# Fitting a minibinder to a greasy, acidic helical surface

A surface that mixes oily side chains with carboxylates asks two things of a binder: cover the hydrocarbon closely, and leave the nearby charges with water or a polar partner. That was the problem posed by this largely helical site on a SUF system NifU family Fe-S cluster assembly protein from Chloroflexota.

Target sequence: MGGMDDLYREQILEHHRTPHNFGQLAEPTISVDGRNPSCGDLITMQLQLDAEGLITDVAFSGRGCAISQASASLLTDELRGKRAEEITALGSPYVMELLGVEVGPSRIHCALLGLETTQKALATWRSKS

Starting 63-residue minibinder: DIEELVEILRRDPRRFYRIIRAYVRAFGRGSPAVARFIRRIYRALKDHSVRRRFFRIVRRILQ

Predicted structure:
Amino acid sequence: MGGMDDLYREQILEHHRTPHNFGQLAEPTISVDGRNPSCGDLITMQLQLDAEGLITDVAFSGRGCAISQASASLLTDELRGKRAEEITALGSPYVMELLGVEVGPSRIHCALLGLETTQKALATWRSKS
Amino acid sequence: DIEELVEILRRDPRRFYRIIRAYVRAFGRGSPAVARFIRRIYRALKDHSVRRRFFRIVRRILQ
């Protein structure tokens, strides 16, 4: 899959340089910080949810390595129109599929930061409902 | 030309598949020409759902 590897790497580079959904929501339903203590990556994930738990809008911000930023950017493109329970059920295979490249053990936490922070936000939202 | 391919991908994904498959067969799956062509199409795509369709199609051809 040599040609596919190049495409996935170019997509990662693009999402790092020009992240999708980067910024802040005006009135987020929930906003949560996530931090990777191994490398110091920091992400804030903001979600807009309706009363039934449908995700209607999303934004993320923060700083981090190319993998954590690209992963969050790719993930946030997938969130609108999904129910909270769909996203809560996701695991590392979903994120690895989005990235499309192998991620070494030292970068697994970078890759998962966006998903884990989103799931933390959803758990927090559910505890307040 | 690239813009035309993007429009075909949007409106008629099966036709897009056939065009890309024919190109890959002509130039070789691992060739630099195929790699460059595929990246040029990628860079012209802006809509994330169209990009996901593009990735699925190209993965199927290059596998």

All structures and binding effects here came from computation rather than measurement.

The binder's third and fourth helices lay across the target's Met4, Leu7 and Tyr8, with polar side chains reaching Glu10, Glu14, Asp77 and Glu78. Each step altered the working design, meaning the best so far. Changed residues are always the binder's, and the partners they touch are the target's.

## Around Leu7, Glu10 and Glu14

Step 1 combined Arg43Gln, Phe55Asp and Leu62Phe. Arg43 had formed a salt bridge with Glu10, Phe55 had rested on Leu7, Tyr8 and Gln11, and Leu62 on Gly3 and Met4. With these changes, the predicted verdict for binding was impairment. No reliable pose emerged. Burying aspartate against oily residues costs it its water, making Phe55Asp a plausible culprit.

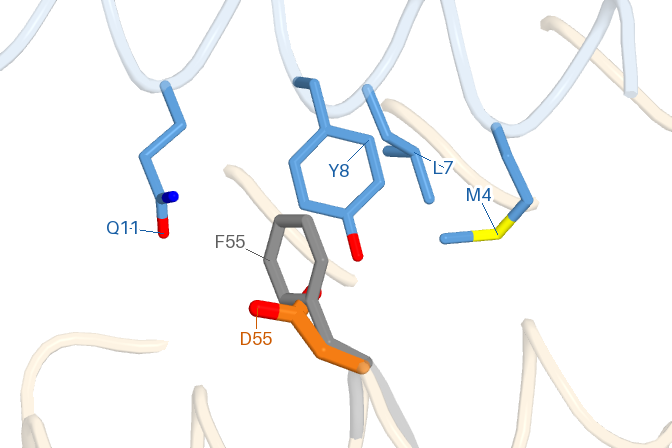
Phe55Asp, overlaid on the earlier pose near Met4, Leu7, Tyr8 and Gln11, with the old side chain gray, the new one orange and target residues blue. Only one of the repeated predictions is pictured each time, with dashes for its possible hydrogen bonds; a bond that most other predictions lack is treated as absent in the text.

Step 2 paired Tyr42Phe with Arg51Leu. Tyr42 had lain against Leu7, Glu10 and Gln11 and hydrogen-bonded to Glu14, which also formed a salt bridge with Arg51. The variant's predicted affinity came out behind the working design's, and its placement was uncertain. Removing both polar partners may have left the Glu14 carboxylate stranded.

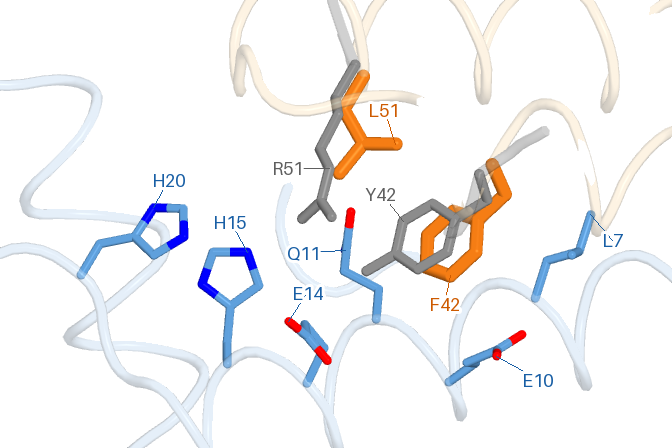
Tyr42Phe and Arg51Leu beside target Leu7, Glu10, Gln11 and Glu14.

Step 3 made the same changes to those Glu14 partners and added Arg40Ala, at a position without steady target contact. Computationally, this binder compared unfavorably with the working design. It also lacked a dependable pose, so trimming Arg40 did not rescue the pair.

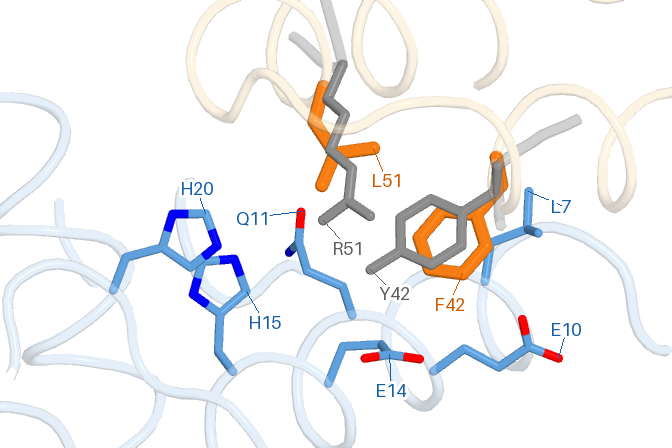
Tyr42Phe and Arg51Leu near target Gln11, Glu14, His15 and His20.

Step 4 introduced Ile38Arg and Arg52Gln. Ile38 had touched Leu7, while Arg52 had leaned on Glu78 and paired with its charge. The modelled verdict was weaker binding, with no clear docking position. Putting a charge beside leucine and taking one away from glutamate could each have hurt.

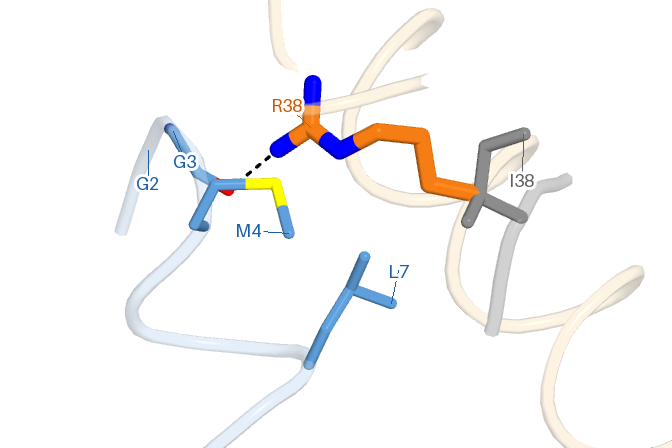
Ile38Arg beside target Gly3, Met4 and Leu7.

Step 5 brought Arg39Gln, Tyr42His, Arg59Gln and Leu62Thr. Arg39 had paired with Glu10, and Tyr42 had spanned Leu7 to Glu14. Arg59 had hydrogen-bonded to Tyr8 and, like Leu62, covered Met4. Predicted affinity fell behind, and the complex was poorly defined. The variant probably gave up too much positive charge and oily surface at once.

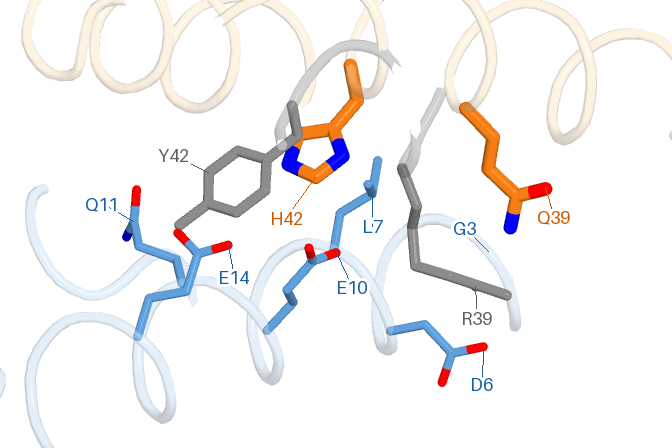
Tyr42His and Arg39Gln near target Leu7, Glu10, Gln11 and Glu14.

Step 6 joined Tyr42Phe, which deleted the hydroxyl bonded to Glu14, with Phe54Gln and Val58Ala, whose original side chains had met Leu7 and Met4, respectively. In the calculation, this binder bound less well and found no settled orientation. Thinner cover over the oily patch was a possible cause, though no change was tested alone.

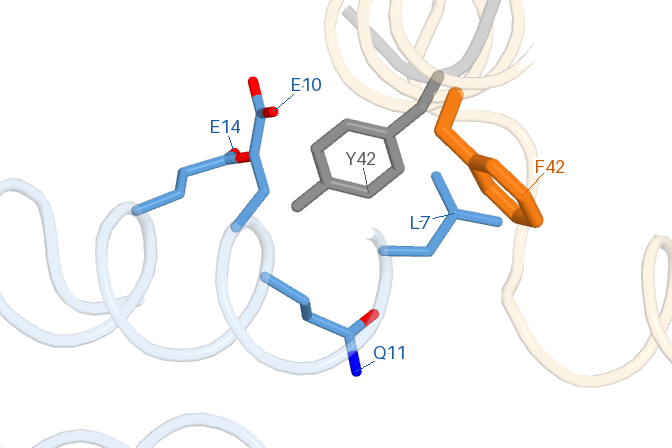
Tyr42Phe, overlaid on the earlier pose, with target Leu7, Glu10, Gln11 and Glu14.

Step 7 combined Ala33Val, Ile38Val, Tyr42Phe and Arg51Leu. Ala33 had made no steady contact, Ile38 had touched Leu7, and the other two had held Glu14. The predicted effect was impairment, again without a trustworthy pose. As in steps 2 and 3, Glu14 had been deprived of both partners.

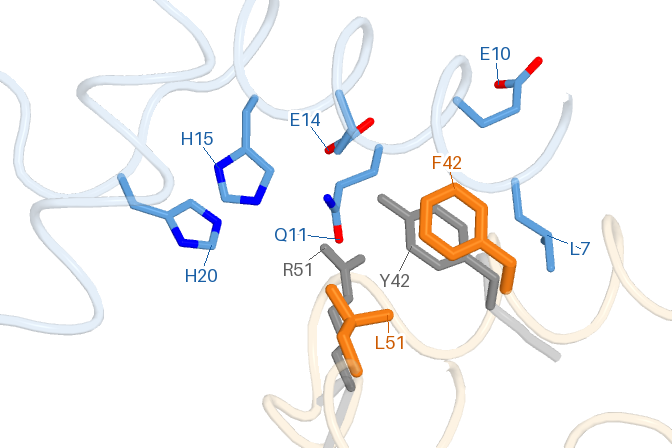
Tyr42Phe and Arg51Leu facing target Leu7, Glu10, Gln11 and Glu14.

## Along the binder's fourth helix

Step 8 made Ser49Arg and Val58Met. Ser49 had had no regular partner, and Val58 had rested on Met4. The variant's predicted affinity came out ahead, and both changes were carried forward. Met58 still met Met4, Arg49 made no steady contact, and Arg39 lost its salt bridge to Glu10. The contacts offered no clear explanation, although flexible methionine may have fitted Met4 better and added positive charge may have suited the acidic surface.

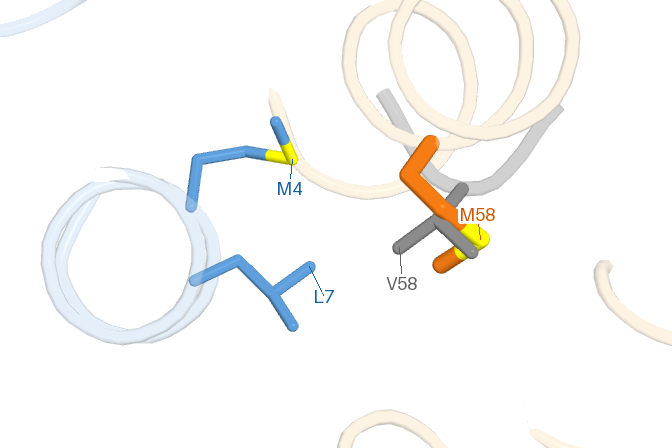
Val58Met beside target Met4 and Leu7.

Step 9 tried Phe54Tyr, Phe55Val and Arg59Trp. Phe54 had touched Leu7, Phe55 had by now contacted Met4, Leu7, Tyr8 and Gln11, and Arg59 had lain on Met4. Computationally, this binder compared very unfavorably with the working design and could not be placed with confidence. Valine may have been too short to fill the center of the patch, or tryptophan too bulky for its edge.

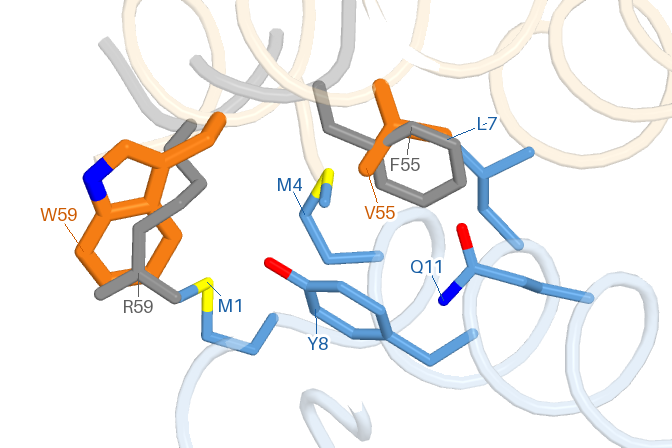
Phe55Val and Arg59Trp around target Met4, Leu7, Tyr8 and Gln11.

Step 10 combined Tyr42Trp, His48Gly and Phe54Trp. Both original rings at 42 and 54 had bordered Leu7, while His48 had touched Asp77 and hydrogen-bonded to its backbone. The predicted verdict was severe impairment, with the binding geometry unresolved. Two tryptophans could have crowded Leu7, and glycine could have loosened the start of the fourth helix.

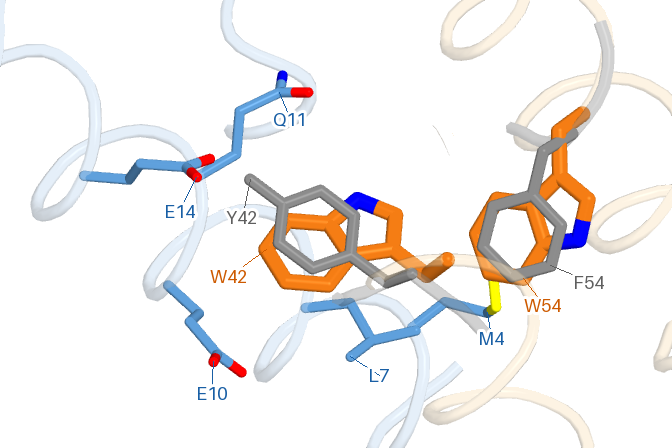
Tyr42Trp and Phe54Trp near target Met4, Leu7, Gln11 and Glu14.

Step 11 introduced Gly30Asp, Tyr42Phe, His48Pro and Phe55Leu. Gly30 had sat in a loop without steady contact, Tyr42 had bonded to Glu14, His48 to Asp77, and Phe55 had covered the oily patch. Predicted affinity came out about even, so the working design stayed.

Phe42 and Pro48 kept their packing without the hydrogen bonds, and Leu55 touched Leu7 and Tyr8. Arg39 met Leu7 and regained Glu10, and Arg52 bonded to Tyr94, while Phe54, Arg59 and Leu62 lost contacts. Gains and losses apparently balanced. The Tyr42 hydroxyl looked dispensable here, where Arg51 was retained.

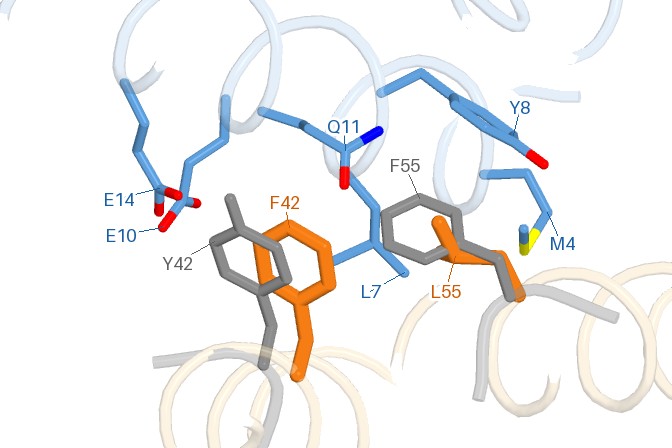
Tyr42Phe and Phe55Leu with target Met4, Leu7, Tyr8, Gln11 and Glu14.

Step 12 made Tyr23Phe, His48Pro and Arg59Lys. Tyr23 had had no steady partner, His48 had engaged Asp77, and Arg59 had touched Met4. Computationally, this binder compared favorably, and it became the working design. Lys59 kept Met4 and formed a salt bridge with Glu97, Pro48 rested on Asp77, and Arg52 packed against Glu78. The new charge pair may have helped, as may proline's rigidity, which often suits the first turn of a helix.

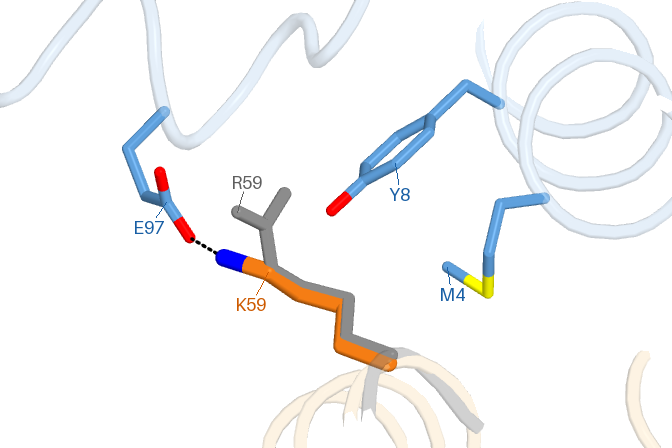
Arg59Lys among target Met4, Tyr8 and Glu97.

Step 13 combined Arg29Lys, Tyr42Phe, Arg43His and Phe55Leu. Arg29 had lacked steady contact, Tyr42 had bonded to Glu14, Arg43 had paired with Glu10, and Phe55 had lain on Leu7, Tyr8 and Gln11. The predicted verdict was improvement, and all four were kept.

Phe42 touched Leu7 and Gln11, His43 hydrogen-bonded to Glu10, and Leu55 covered Met4, Leu7 and Tyr8. Arg49 now lay on Glu78 and bonded to the backbone of Asp77 and Glu78. Ile38 and Phe54 left Leu7, and Arg52 stopped packing on Glu78. A slight reseating that engaged Arg49 might explain the gain.

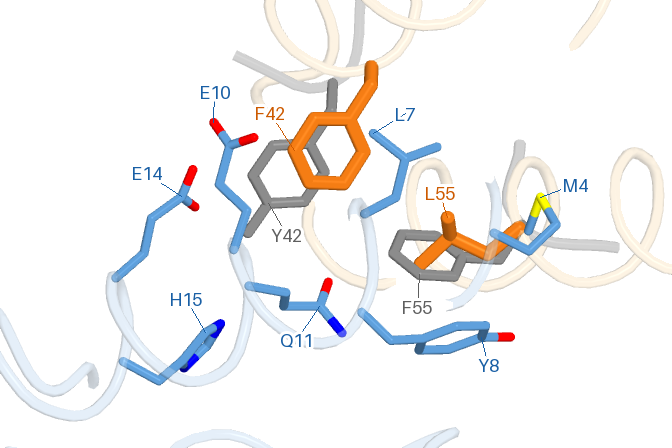
Tyr42Phe and Phe55Leu against target Met4, Leu7, Tyr8, Glu10 and Gln11.

## The margins of the interface

Step 14 made Asp1Ser, Gly30Glu and Asp47Glu, all at loop positions without steady target contact. Predicted affinity came out far behind, and no convincing complex formed. Direct contacts could not explain this. Glycine permits unusual turns and aspartate often caps a helix, so the loops may have been disturbed, although position 30 had accepted aspartate in step 11.

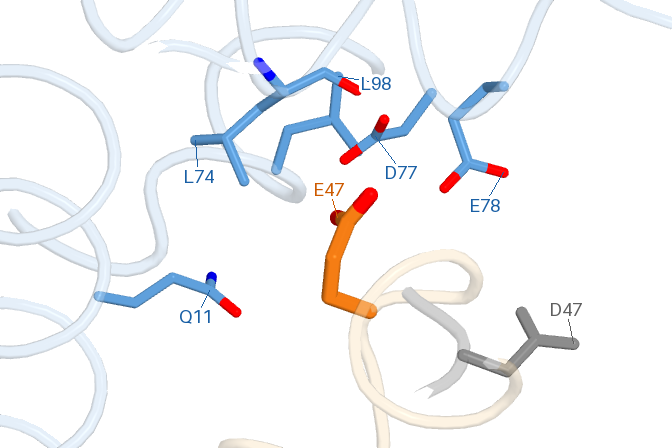
Asp47Glu, overlaid on the earlier pose, near target Leu74, Asp77, Glu78 and Leu98.

Step 15 introduced Arg40Ala, Phe54Ala and Arg60Glu. None of the old residues was in steady contact with the target at this point. Computationally, the variant bound better than the working design and replaced it. The new side chains made no steady contacts either, but Ile38 returned to Leu7, Phe42 to Glu10 and Arg52 to Glu78. The benefit seemed indirect, perhaps because less bulk let the helices settle closer.

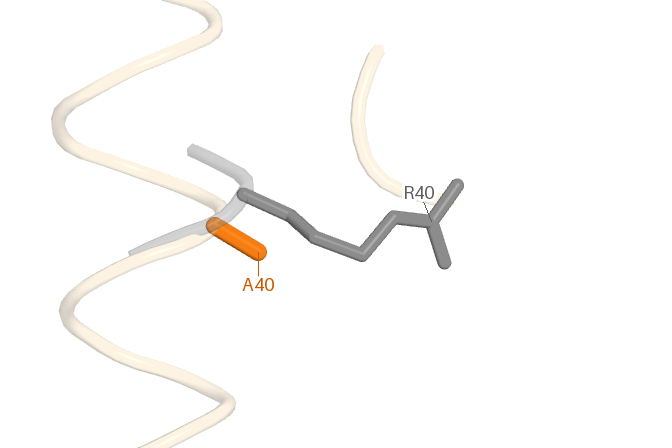
Arg40Ala, with no target residue near enough to be drawn.

Step 16 combined Phe37Leu with three reversions, His43Arg, Pro48His and Lys59Arg. Phe37 had had no regular target partner, His43 had bonded to Glu10, Pro48 had touched Asp77, and Lys59 had touched Met4. The predicted verdict was a large loss of binding.

Arg43 formed a salt bridge with Glu10, His48 touched Asp77, Arg59 added hydrogen bonds to Tyr8 and the Glu97 backbone, and Lys29 reached Met1. Arg49, however, let go of Asp77 and Glu78. That loss, or altered packing within the binder around position 37, may have outweighed the new bonds.

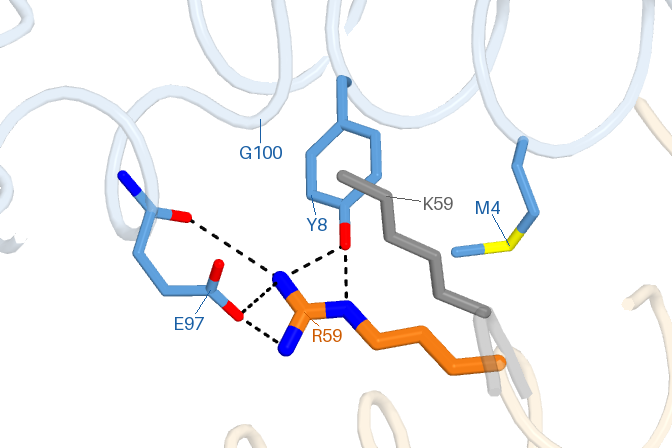
Lys59Arg near target Met4, Tyr8, Glu97 and Gly100.

## The Leu7 and Glu78 regions

Step 17 made Ile38Asp, Phe42Leu, Met58Phe and Lys59Ile. Ile38 had covered Gly3 and Leu7, Phe42 had touched Leu7, Glu10, Gln11 and Glu14, and the other two had met Met4. Predicted affinity came out far behind, with no secure pose. Aspartate beside oily Leu7 and near acidic Asp6 was a likely liability, though the other changes also reshaped the interface.

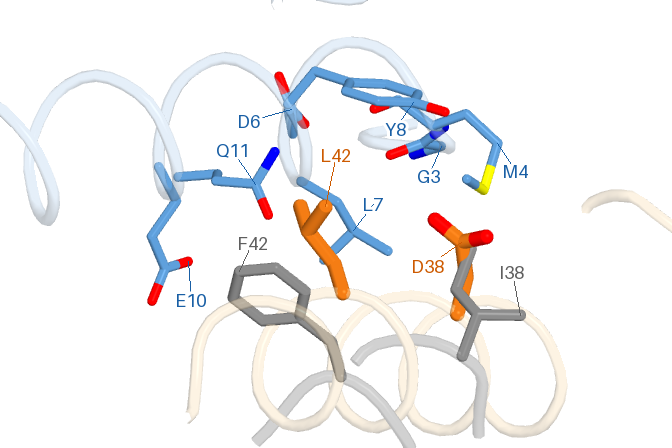
Ile38Asp and Phe42Leu, overlaid on the earlier pose, with target Gly3, Asp6, Leu7, Glu10 and Gln11.

Step 18 paired Val6Ile, at a first-helix position without steady contact, with Arg52Thr. Arg52 had lain against Glu78, Tyr94 and Leu98, formed salt bridges with Glu78 and Glu97, and hydrogen-bonded to Tyr94. Computationally, this binder compared very unfavorably. Thr52 only grazed Glu78 and Leu98, and Ile6 gained no partner. Losing arginine's reach and charge was the likelier cause.

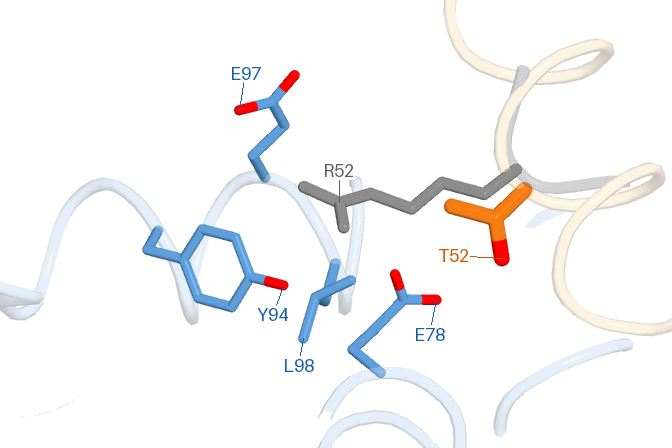
Arg52Thr among target Glu78, Tyr94, Glu97 and Leu98.

Step 19 combined Arg25Ala, Gly30Glu and Ile38Tyr. Of the old residues, only Ile38 had steadily touched the target, at Gly3 and Leu7. The predicted verdict was severe impairment, and the pose was indeterminate. Tyrosine may have been too large for that spot, but Gly30Glu, shared with step 14, was also suspect.

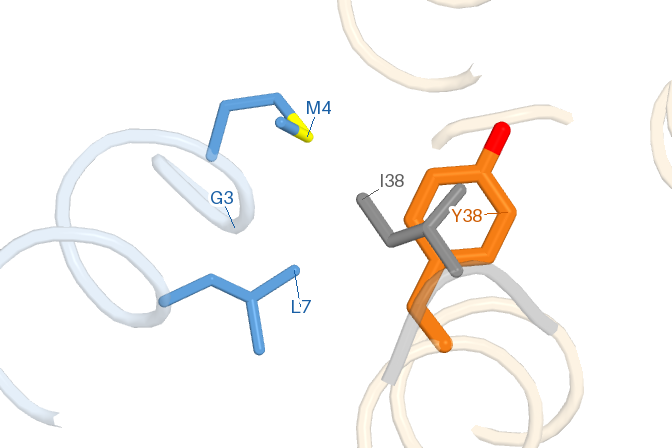
Ile38Tyr beside target Gly3, Met4 and Leu7.

## What this surface asks of a binder

The best design came from step 15 and accumulated the changes of steps 8, 12, 13 and 15. It was predicted to bind far better than the start, with a confidently modelled interface.

Final sequence: DIEELVEILRRDPRRFYRIIRAFVRAFGKGSPAVARFIRAIFHALKDPRVRRRALRIMKEILQ

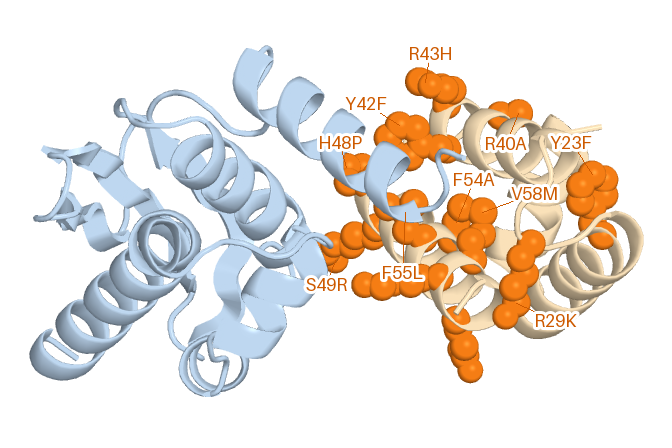
The whole final complex, with the target pale blue, the binder pale orange and side chains that differ from the start as orange spheres.

The predictions favored close, uncharged cover for the target's Met4, Leu7 and Tyr8. The binder supplied it with Ile38, Phe42, Leu55, Met58 and Leu62, helped by the hydrocarbon stem of Lys59. Position 54 needed no ring in the final arrangement.

Around that patch, they favored positive charges and hydrogen-bond donors: binder Arg39 and His43 for Glu10, Arg51 for Glu14, and Arg56 for Glu97. Arg52 tied Glu78, Tyr94, Glu97 and Leu98 together, while Arg49, next to Pro48, held the target backbone at Asp77, Glu78 and Arg80 despite the like charge of nearby Lys82.

They disfavored variants that put charge at binder positions 38 or 55, brought tryptophan to the oily patch, shortened Arg52, removed both partners of Glu14, or placed glutamate at position 30. Because changes always came in groups, these preferences remained inferences about combinations rather than verdicts on single residues.